Client: The target is a bacterial DUF5615 domain-containing protein. Its sequence is: MRILIDMNLSPRWVEFFQKNDIEAIHWMKVGRPNDADKVIFQFASANDYIVFTNDLDFGAILAATQAKSPSVFQLKSQDLLPDAIGEIVVRCLNQYKNYIEEGSLITFDINKIRVRILPLK

The starting binder is a nanobody: EVQLLESGGGEVQPGGSLRLSCAASGFTFSSYNMHWYRQAPGKQREWVSTITPDLIIWYAESVKGRFTISRDNAKNTLYLQMSSLRAEDTAVYYCARRHTGRYYALVWGQGTLVTVKP

Predicted structure:
């Protein structure tokens, strides 16, 4: 799996994913902190990255564009650091990998995982 | 079968230039996004640049302004023109294409070594 980490999440996620044999890049290595979400999506789709974010607006963008990619992994947790949620996140990525490969919005809540197949209605 | 063969690596002084090539076969080259990656000794592979069939281009911040990606679809060849080379650019450079399988994996070439003398 190849993960693009949104600007709002810690760069510490890169090292954590790499330790779990998951390729990851932080947006700070690609673009600018204030790039529009559309720019991030175009890059992720063209480069086959899963967007890893805590920004809830990505669902609205996916719905509005009827996009089939990129897959989005959306965190809805108060703690966003790998030390707190990283192992659960990796297990979730592995459990839903087939949905991710086909294009999905996955919403990670500590109590519930939701999966929506792209394109969103 | 998909084949990617990188060439053009070598030794260069700081500030020097090299042009890398990647010969592609076994797929419709003109239809795929193509990538350059690099791996320095003891480090993980890192993304360098991407070019789409429609010539949309991205660069890693560390190489922006110094490297130029291009493609020749008639020759099934991907290029990376590197200039103003620095010691930190020392790495094995890989051409890559999207894998059609799981996990958004990439198909890799064999790599070509670029050494920038300190």

Where does it sit?

Consultant: On a patch of helices, strands and loops around target A46, N47 and D48, numbering sequentially along each chain rather than by an antibody scheme. Binder H35, W47 and T50 hydrogen-bond to target N47, while the CDR3 loop reaches target R2, D48 and E101. All structures and outcomes here are computed predictions, not laboratory measurements.

Client: With the starting design as the reference, is the candidate with R98H and R102V a stronger or weaker binder?

Consultant: Much weaker, by prediction. In CDR3, R98 forms a salt bridge with target D48, while R102 only grazes target N98 and E101. The candidate has no reliable pose. Histidine is shorter and mostly neutral, so losing the bridge is a plausible cause, though neither edit is isolated.

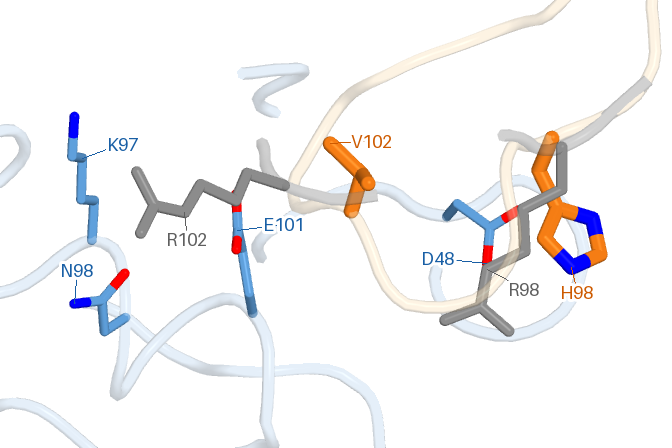
R98H and R102V are overlaid on the reference pose, with old side chains gray, new ones orange, and target D48, K97, N98 and E101 blue. Each close-up shows one of several predicted models, with close polar atoms joined by dashes; only those that persist from model to model count as bonds in the text.

Client: After G101D, does binding go down?

Consultant: No, predicted binding goes up, and this becomes the reference. Neither glycine nor aspartate keeps a contact with the target from this CDR3 position, so the contacts don't explain the gain.

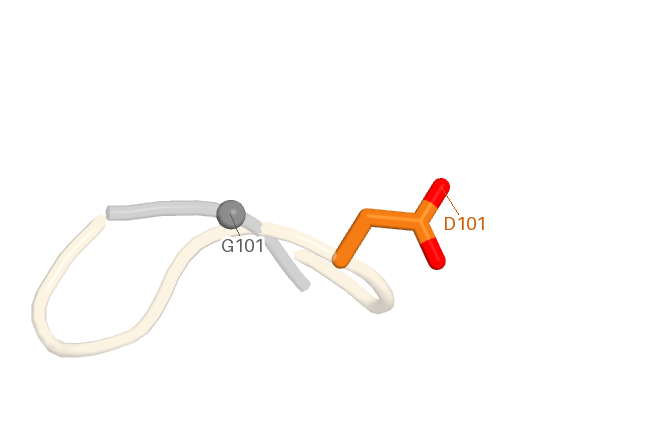
G101D is shown with no target residue close enough to draw.

Client: Do T100D, Y103R and L106Y hurt or help?

Consultant: They help predicted binding, and all three CDR3 edits carry forward. Binder Y103 rests against target E101, whereas R103 hydrogen-bonds to the backbones of target K68 and E101. Binder Y106 keeps leucine's contact with target R2, adds packing against D48, and hydrogen-bonds to D48 and the N47 backbone. Binder R98 also regains the salt bridge seen in the starting design, while position 100 makes no lasting contact either way. The added polar bonds probably help, but no edit earns sole credit.

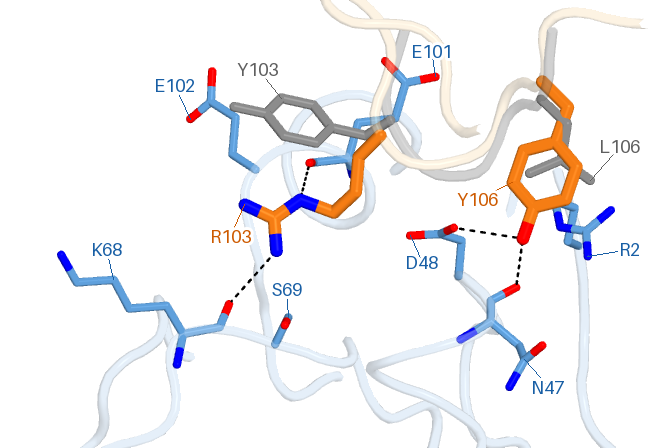
Y103R and L106Y are shown with target R2, N47, D48, K68, S69, E101 and E102.

Client: Do N33D and I56L reduce affinity?

Consultant: Yes, predicted affinity falls sharply. N33 in CDR1 hydrogen-bonds to the backbone of target A46, while I56 in CDR2 just brushes target Q42. No convincing complex emerges. Aspartate lacks asparagine's hydrogen-bond donor, which may be the trouble.

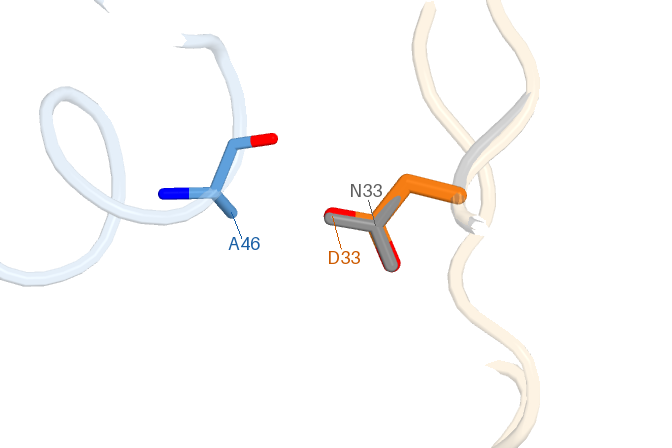
N33D is overlaid on the reference pose beside target A46.

Client: How would you characterise the outcome of I56K, R103Y and Y106L?

Consultant: Severely impaired binding is predicted, with no dependable pose. Two edits undo the CDR3 side chains that hydrogen-bond to target K68, E101, N47 and D48. Yet earlier designs dock with Y103 and L106, so the new lysine near target Q42 may share the blame.

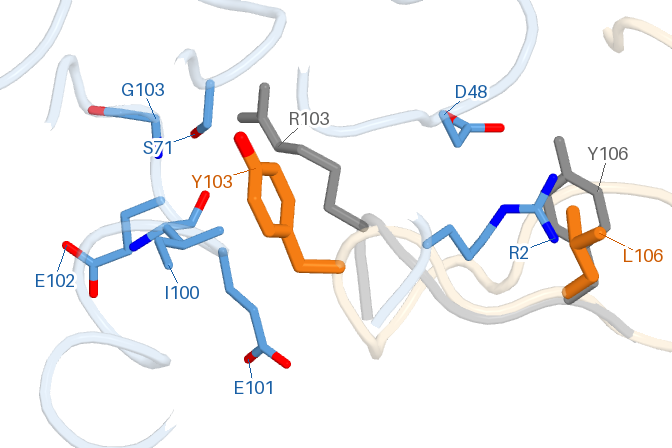
R103Y and Y106L are overlaid on the reference pose near target R2, D48, S71, I100 and E101.

Client: Do W58N and Y106Q make the association less stable?

Consultant: Yes, far less stable as modelled. W58 in CDR2 lies against target Q42, F43 and A46, and binder Y106 against target R2 and D48. The candidate's placement is uncertain, but two smaller amides probably cannot replace those broad aromatic surfaces.

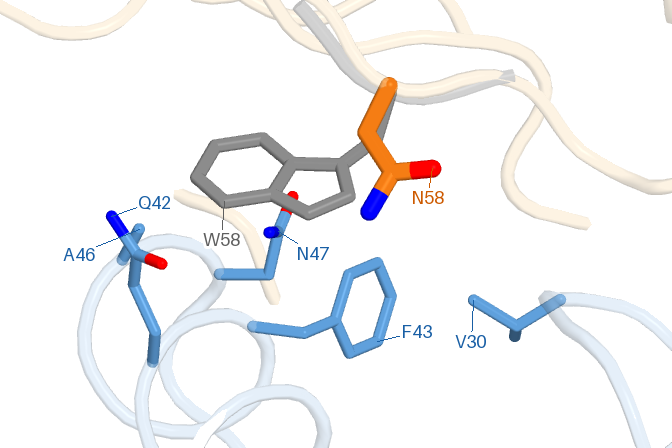
W58N is overlaid on the reference pose with target V30, Q42, F43, A46 and N47.

Client: Is the candidate with N33D and Y59F stronger or weaker than the reference?

Consultant: It is predicted to be much weaker, and finds no settled pose. Y59 in CDR2 only skims target V30. Both candidates carrying N33D fare badly, suggesting that the target A46 backbone disfavors a nearby negative charge, although that edit never appears alone.

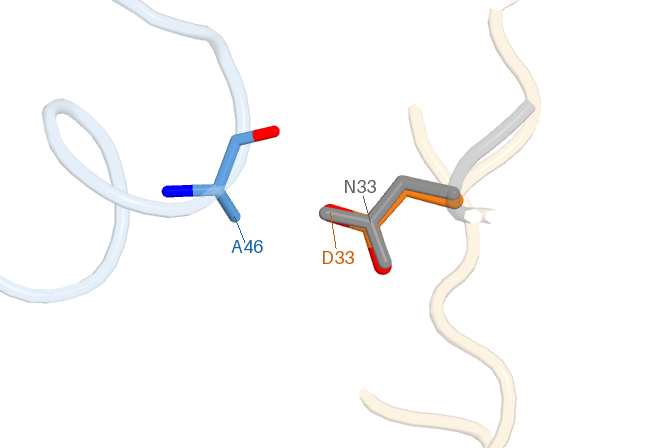
N33D is shown beside target A46.

Client: After P53S, H99N and A105G, does binding drop?

Consultant: No, predicted binding stays about level, and the reference is kept. Position 53 in CDR2 and positions 99 and 105 in CDR3 have no persistent target contact before or after. Binder Y106 loses its hydrogen bond to target D48 at no evident net cost.

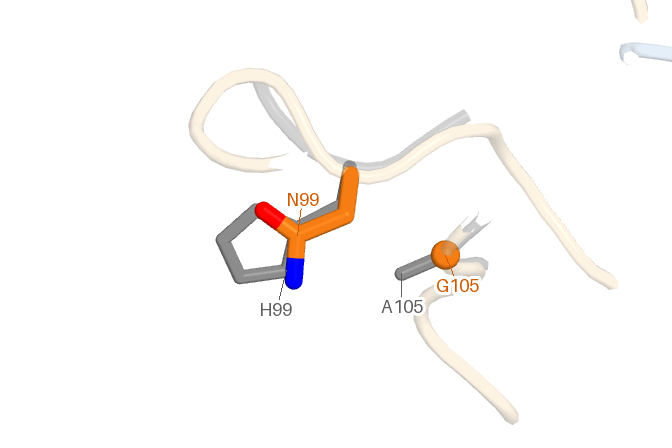
A105G and H99N are shown with no target residue close enough to draw.

Client: Do H35Q and Y59I help or hurt?

Consultant: They hurt predicted binding. H35 in CDR1 packs against and hydrogen-bonds to target N47, whereas glutamine hardly reaches target A46 and N47. Two more hydrogen bonds go, from binder W47 to target N47 and binder Y106 to target D48. Binder position 59 grazes target V30 either way, so H35Q seems the likelier cause.

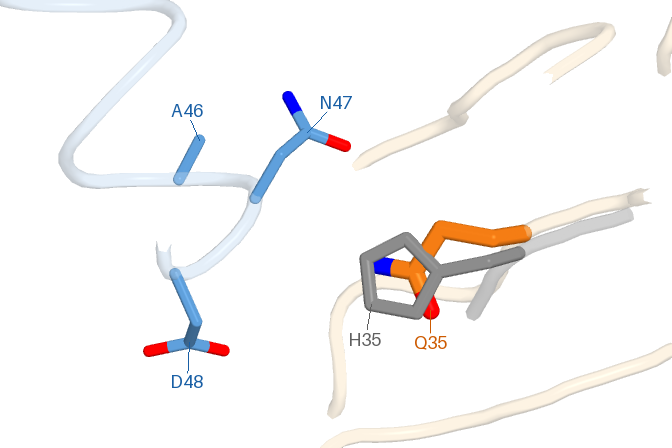
H35Q is shown with target A46, N47 and D48.

Client: Do H35Y, T50N and R103N lower affinity?

Consultant: Yes, computed affinity drops steeply, with no trustworthy pose. Binder H35 and T50, the latter in CDR2, both hold target N47, and larger side chains may not fit around it. Asparagine at binder position 103 may also be too short to reach the backbones of target K68 and E101.

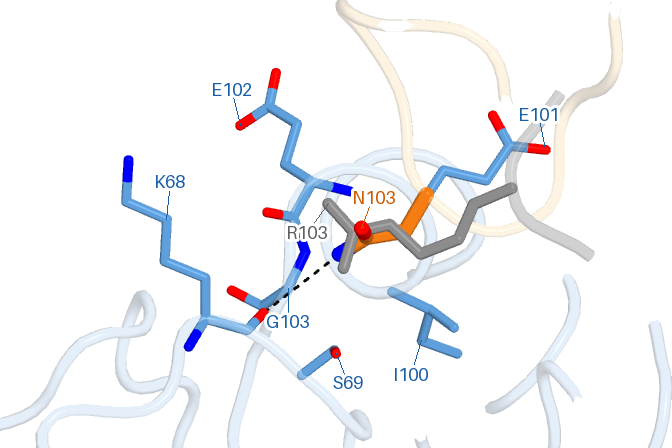
R103N is shown with target K68, S69, I100, E101, E102 and G103.

Client: What is the binding outcome of I56V, R98K and Y106R?

Consultant: Greatly impaired binding is expected, and the new contacts cannot be placed reliably. Binder I56 has little contact to lose. Lysine keeps binder R98's charge but perhaps not its geometry against target D48 and the S45 backbone. Y106R trades a ring for a positive charge that could repel target R2.

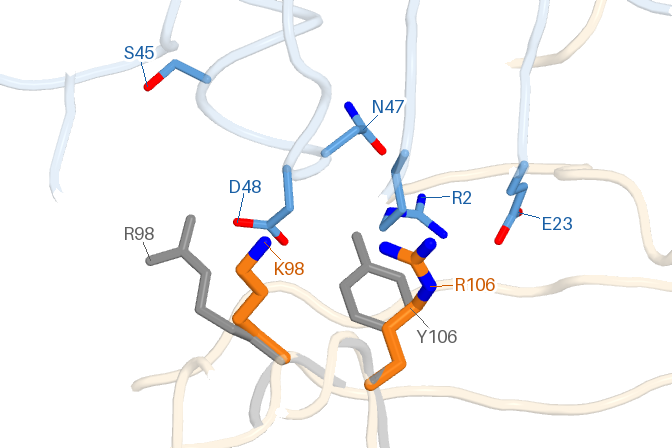
Y106R and R98K are overlaid on the reference pose with target R2, E23, S45, N47 and D48.

Client: Do N33S and Y106L destabilise the association?

Consultant: Yes, the modelled association is less stable. The shorter S33 of the binder loses the hydrogen bond to target A46. Binder L106 still meets target R2 but cannot make tyrosine's bonds to N47 and D48. New packing between binder Y104 and target S71 apparently doesn't compensate.

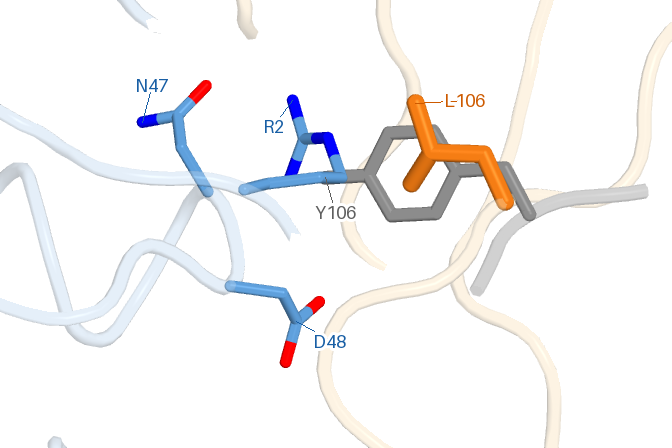
Y106L is shown with target R2, N47 and D48.

Client: Do T50N, R102I and R103V give a stronger or weaker binder?

Consultant: A far weaker one, by prediction, without a clear pose. In the reference, binder T50 bonds to target N47, binder R102 forms a salt bridge with target E101 despite nearby K97, and binder R103 bonds to the target backbone. Isoleucine and valine side chains cannot make such bonds, though T50N may contribute too.

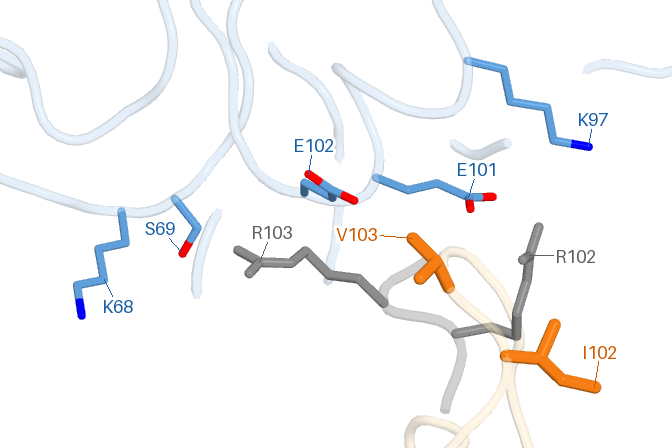
R103V and R102I are overlaid on the reference pose with target K68, S69, K97, E101 and E102.

Client: After Y59M and Y104W, does binding decline?

Consultant: Yes, predicted binding goes down. Y104 in CDR3 nestles among target D48, Y49, I50, I100 and E101 and hydrogen-bonds to the S71 backbone. Tryptophan keeps most of that packing and reaches target M1, but loses Y49 and the bond, which may explain the decline. Binder position 59 still only brushes target V30.

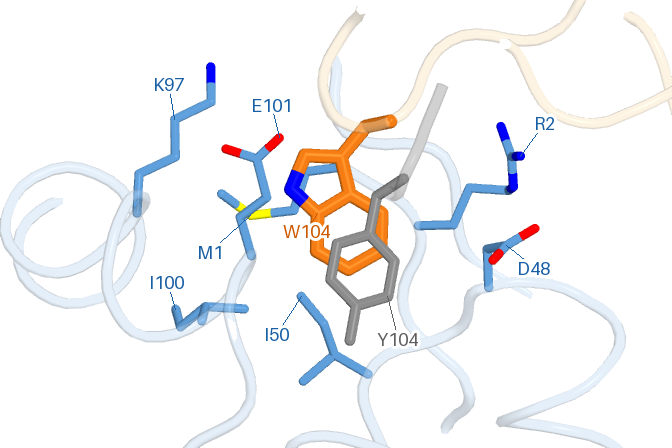
Y104W is shown with target M1, R2, D48, I50, K97, I100 and E101.

Client: Do P53S and A105E hurt or help?

Consultant: They help, the predictions say, and both enter the reference. Binder position 53 still makes no regular contact, while E105, unlike alanine, lightly touches target R2. Binder R103 gains hydrogen bonds to target S69 and, through its own backbone, E101, while binder W47 loses its bond to target N47. Since P53S also appears in a level candidate, attraction between the glutamate and target R2 is a reasonable guess, though that contact is marginal.

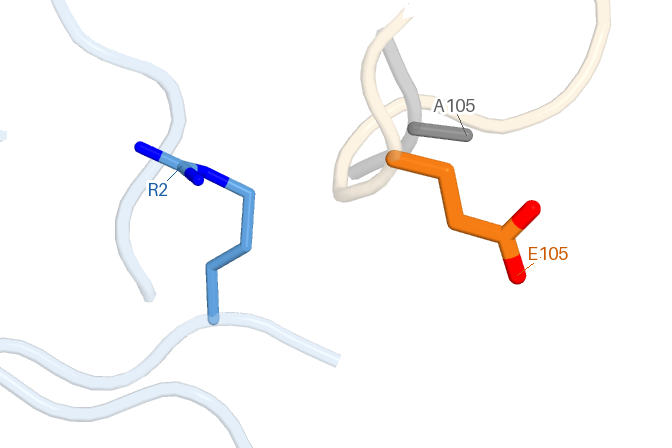
A105E is shown beside target R2.

Client: Does Y104R reduce affinity?

Consultant: Yes, predicted affinity falls greatly, from this edit alone. Tyrosine's packing against target D48, Y49, I50, S71 and I100 disappears, along with its S71 bond, leaving arginine just a hydrogen bond to the target I100 backbone. Binder Y37 also loses its bond to target Y49, and binder R103 loosens at target S69 and E101. This partly hydrophobic pocket seems to suit a ring better than a flexible, charged chain.

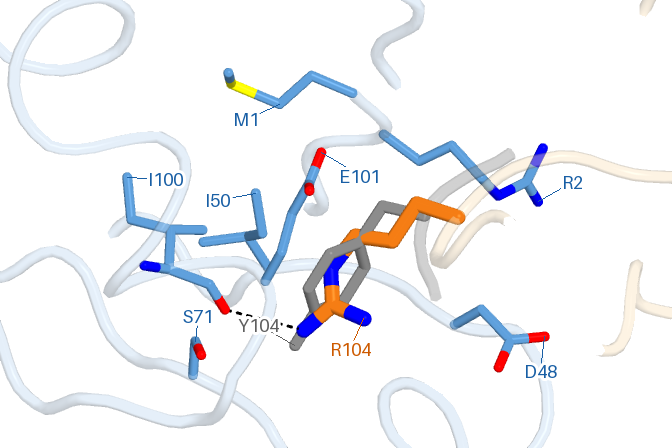
Y104R is shown with target M1, R2, D48, I50, S71, I100 and E101.

Client: Which design ranks best overall?

Consultant: The one carrying P53S, T100D, G101D, Y103R, A105E and L106Y. It is predicted to bind far better than the start, with a confidently modelled interface. Its sequence is: EVQLLESGGGEVQPGGSLRLSCAASGFTFSSYNMHWYRQAPGKQREWVSTITSDLIIWYAESVKGRFTISRDNAKNTLYLQMSSLRAEDTAVYYCARRHDDRRYEYVWGQGTLVTVKP

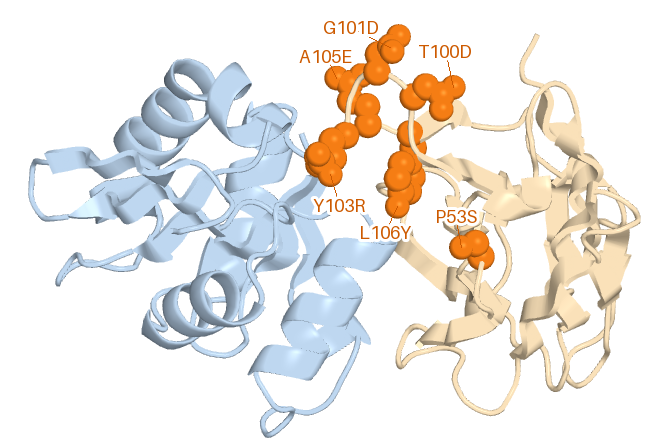
The whole final complex shows the target pale blue, the binder pale orange, and side chains that differ from the start as orange spheres.

Client: What does this target want from a binder?

Consultant: The predictions most clearly favor tyrosine at binder position 104, combining packing near target I50 and I100 with a backbone hydrogen bond. Other preferences are inferred from grouped edits. In CDR3, they are tyrosine at 106 across target R2 and D48, arginine at 98 for target D48, and arginine at 103 reaching target S69 and E101. Acidic residues at binder 100, 101 and 105 accompany gains with little direct contact.

Around target A46 and N47, the predictions favor the binder's compact hydrogen-bonding N33, H35 and T50, with aromatic W58 covering target F43. Framework Y37 and W47 also carry contacts, though no candidate varies them.

They disfavor arginine at binder 104 and, less certainly, tryptophan there, aspartate at 33, reshaping 35 or 50, replacing the arginines at 98, 102 and 103, and giving up the rings at 58 and 106.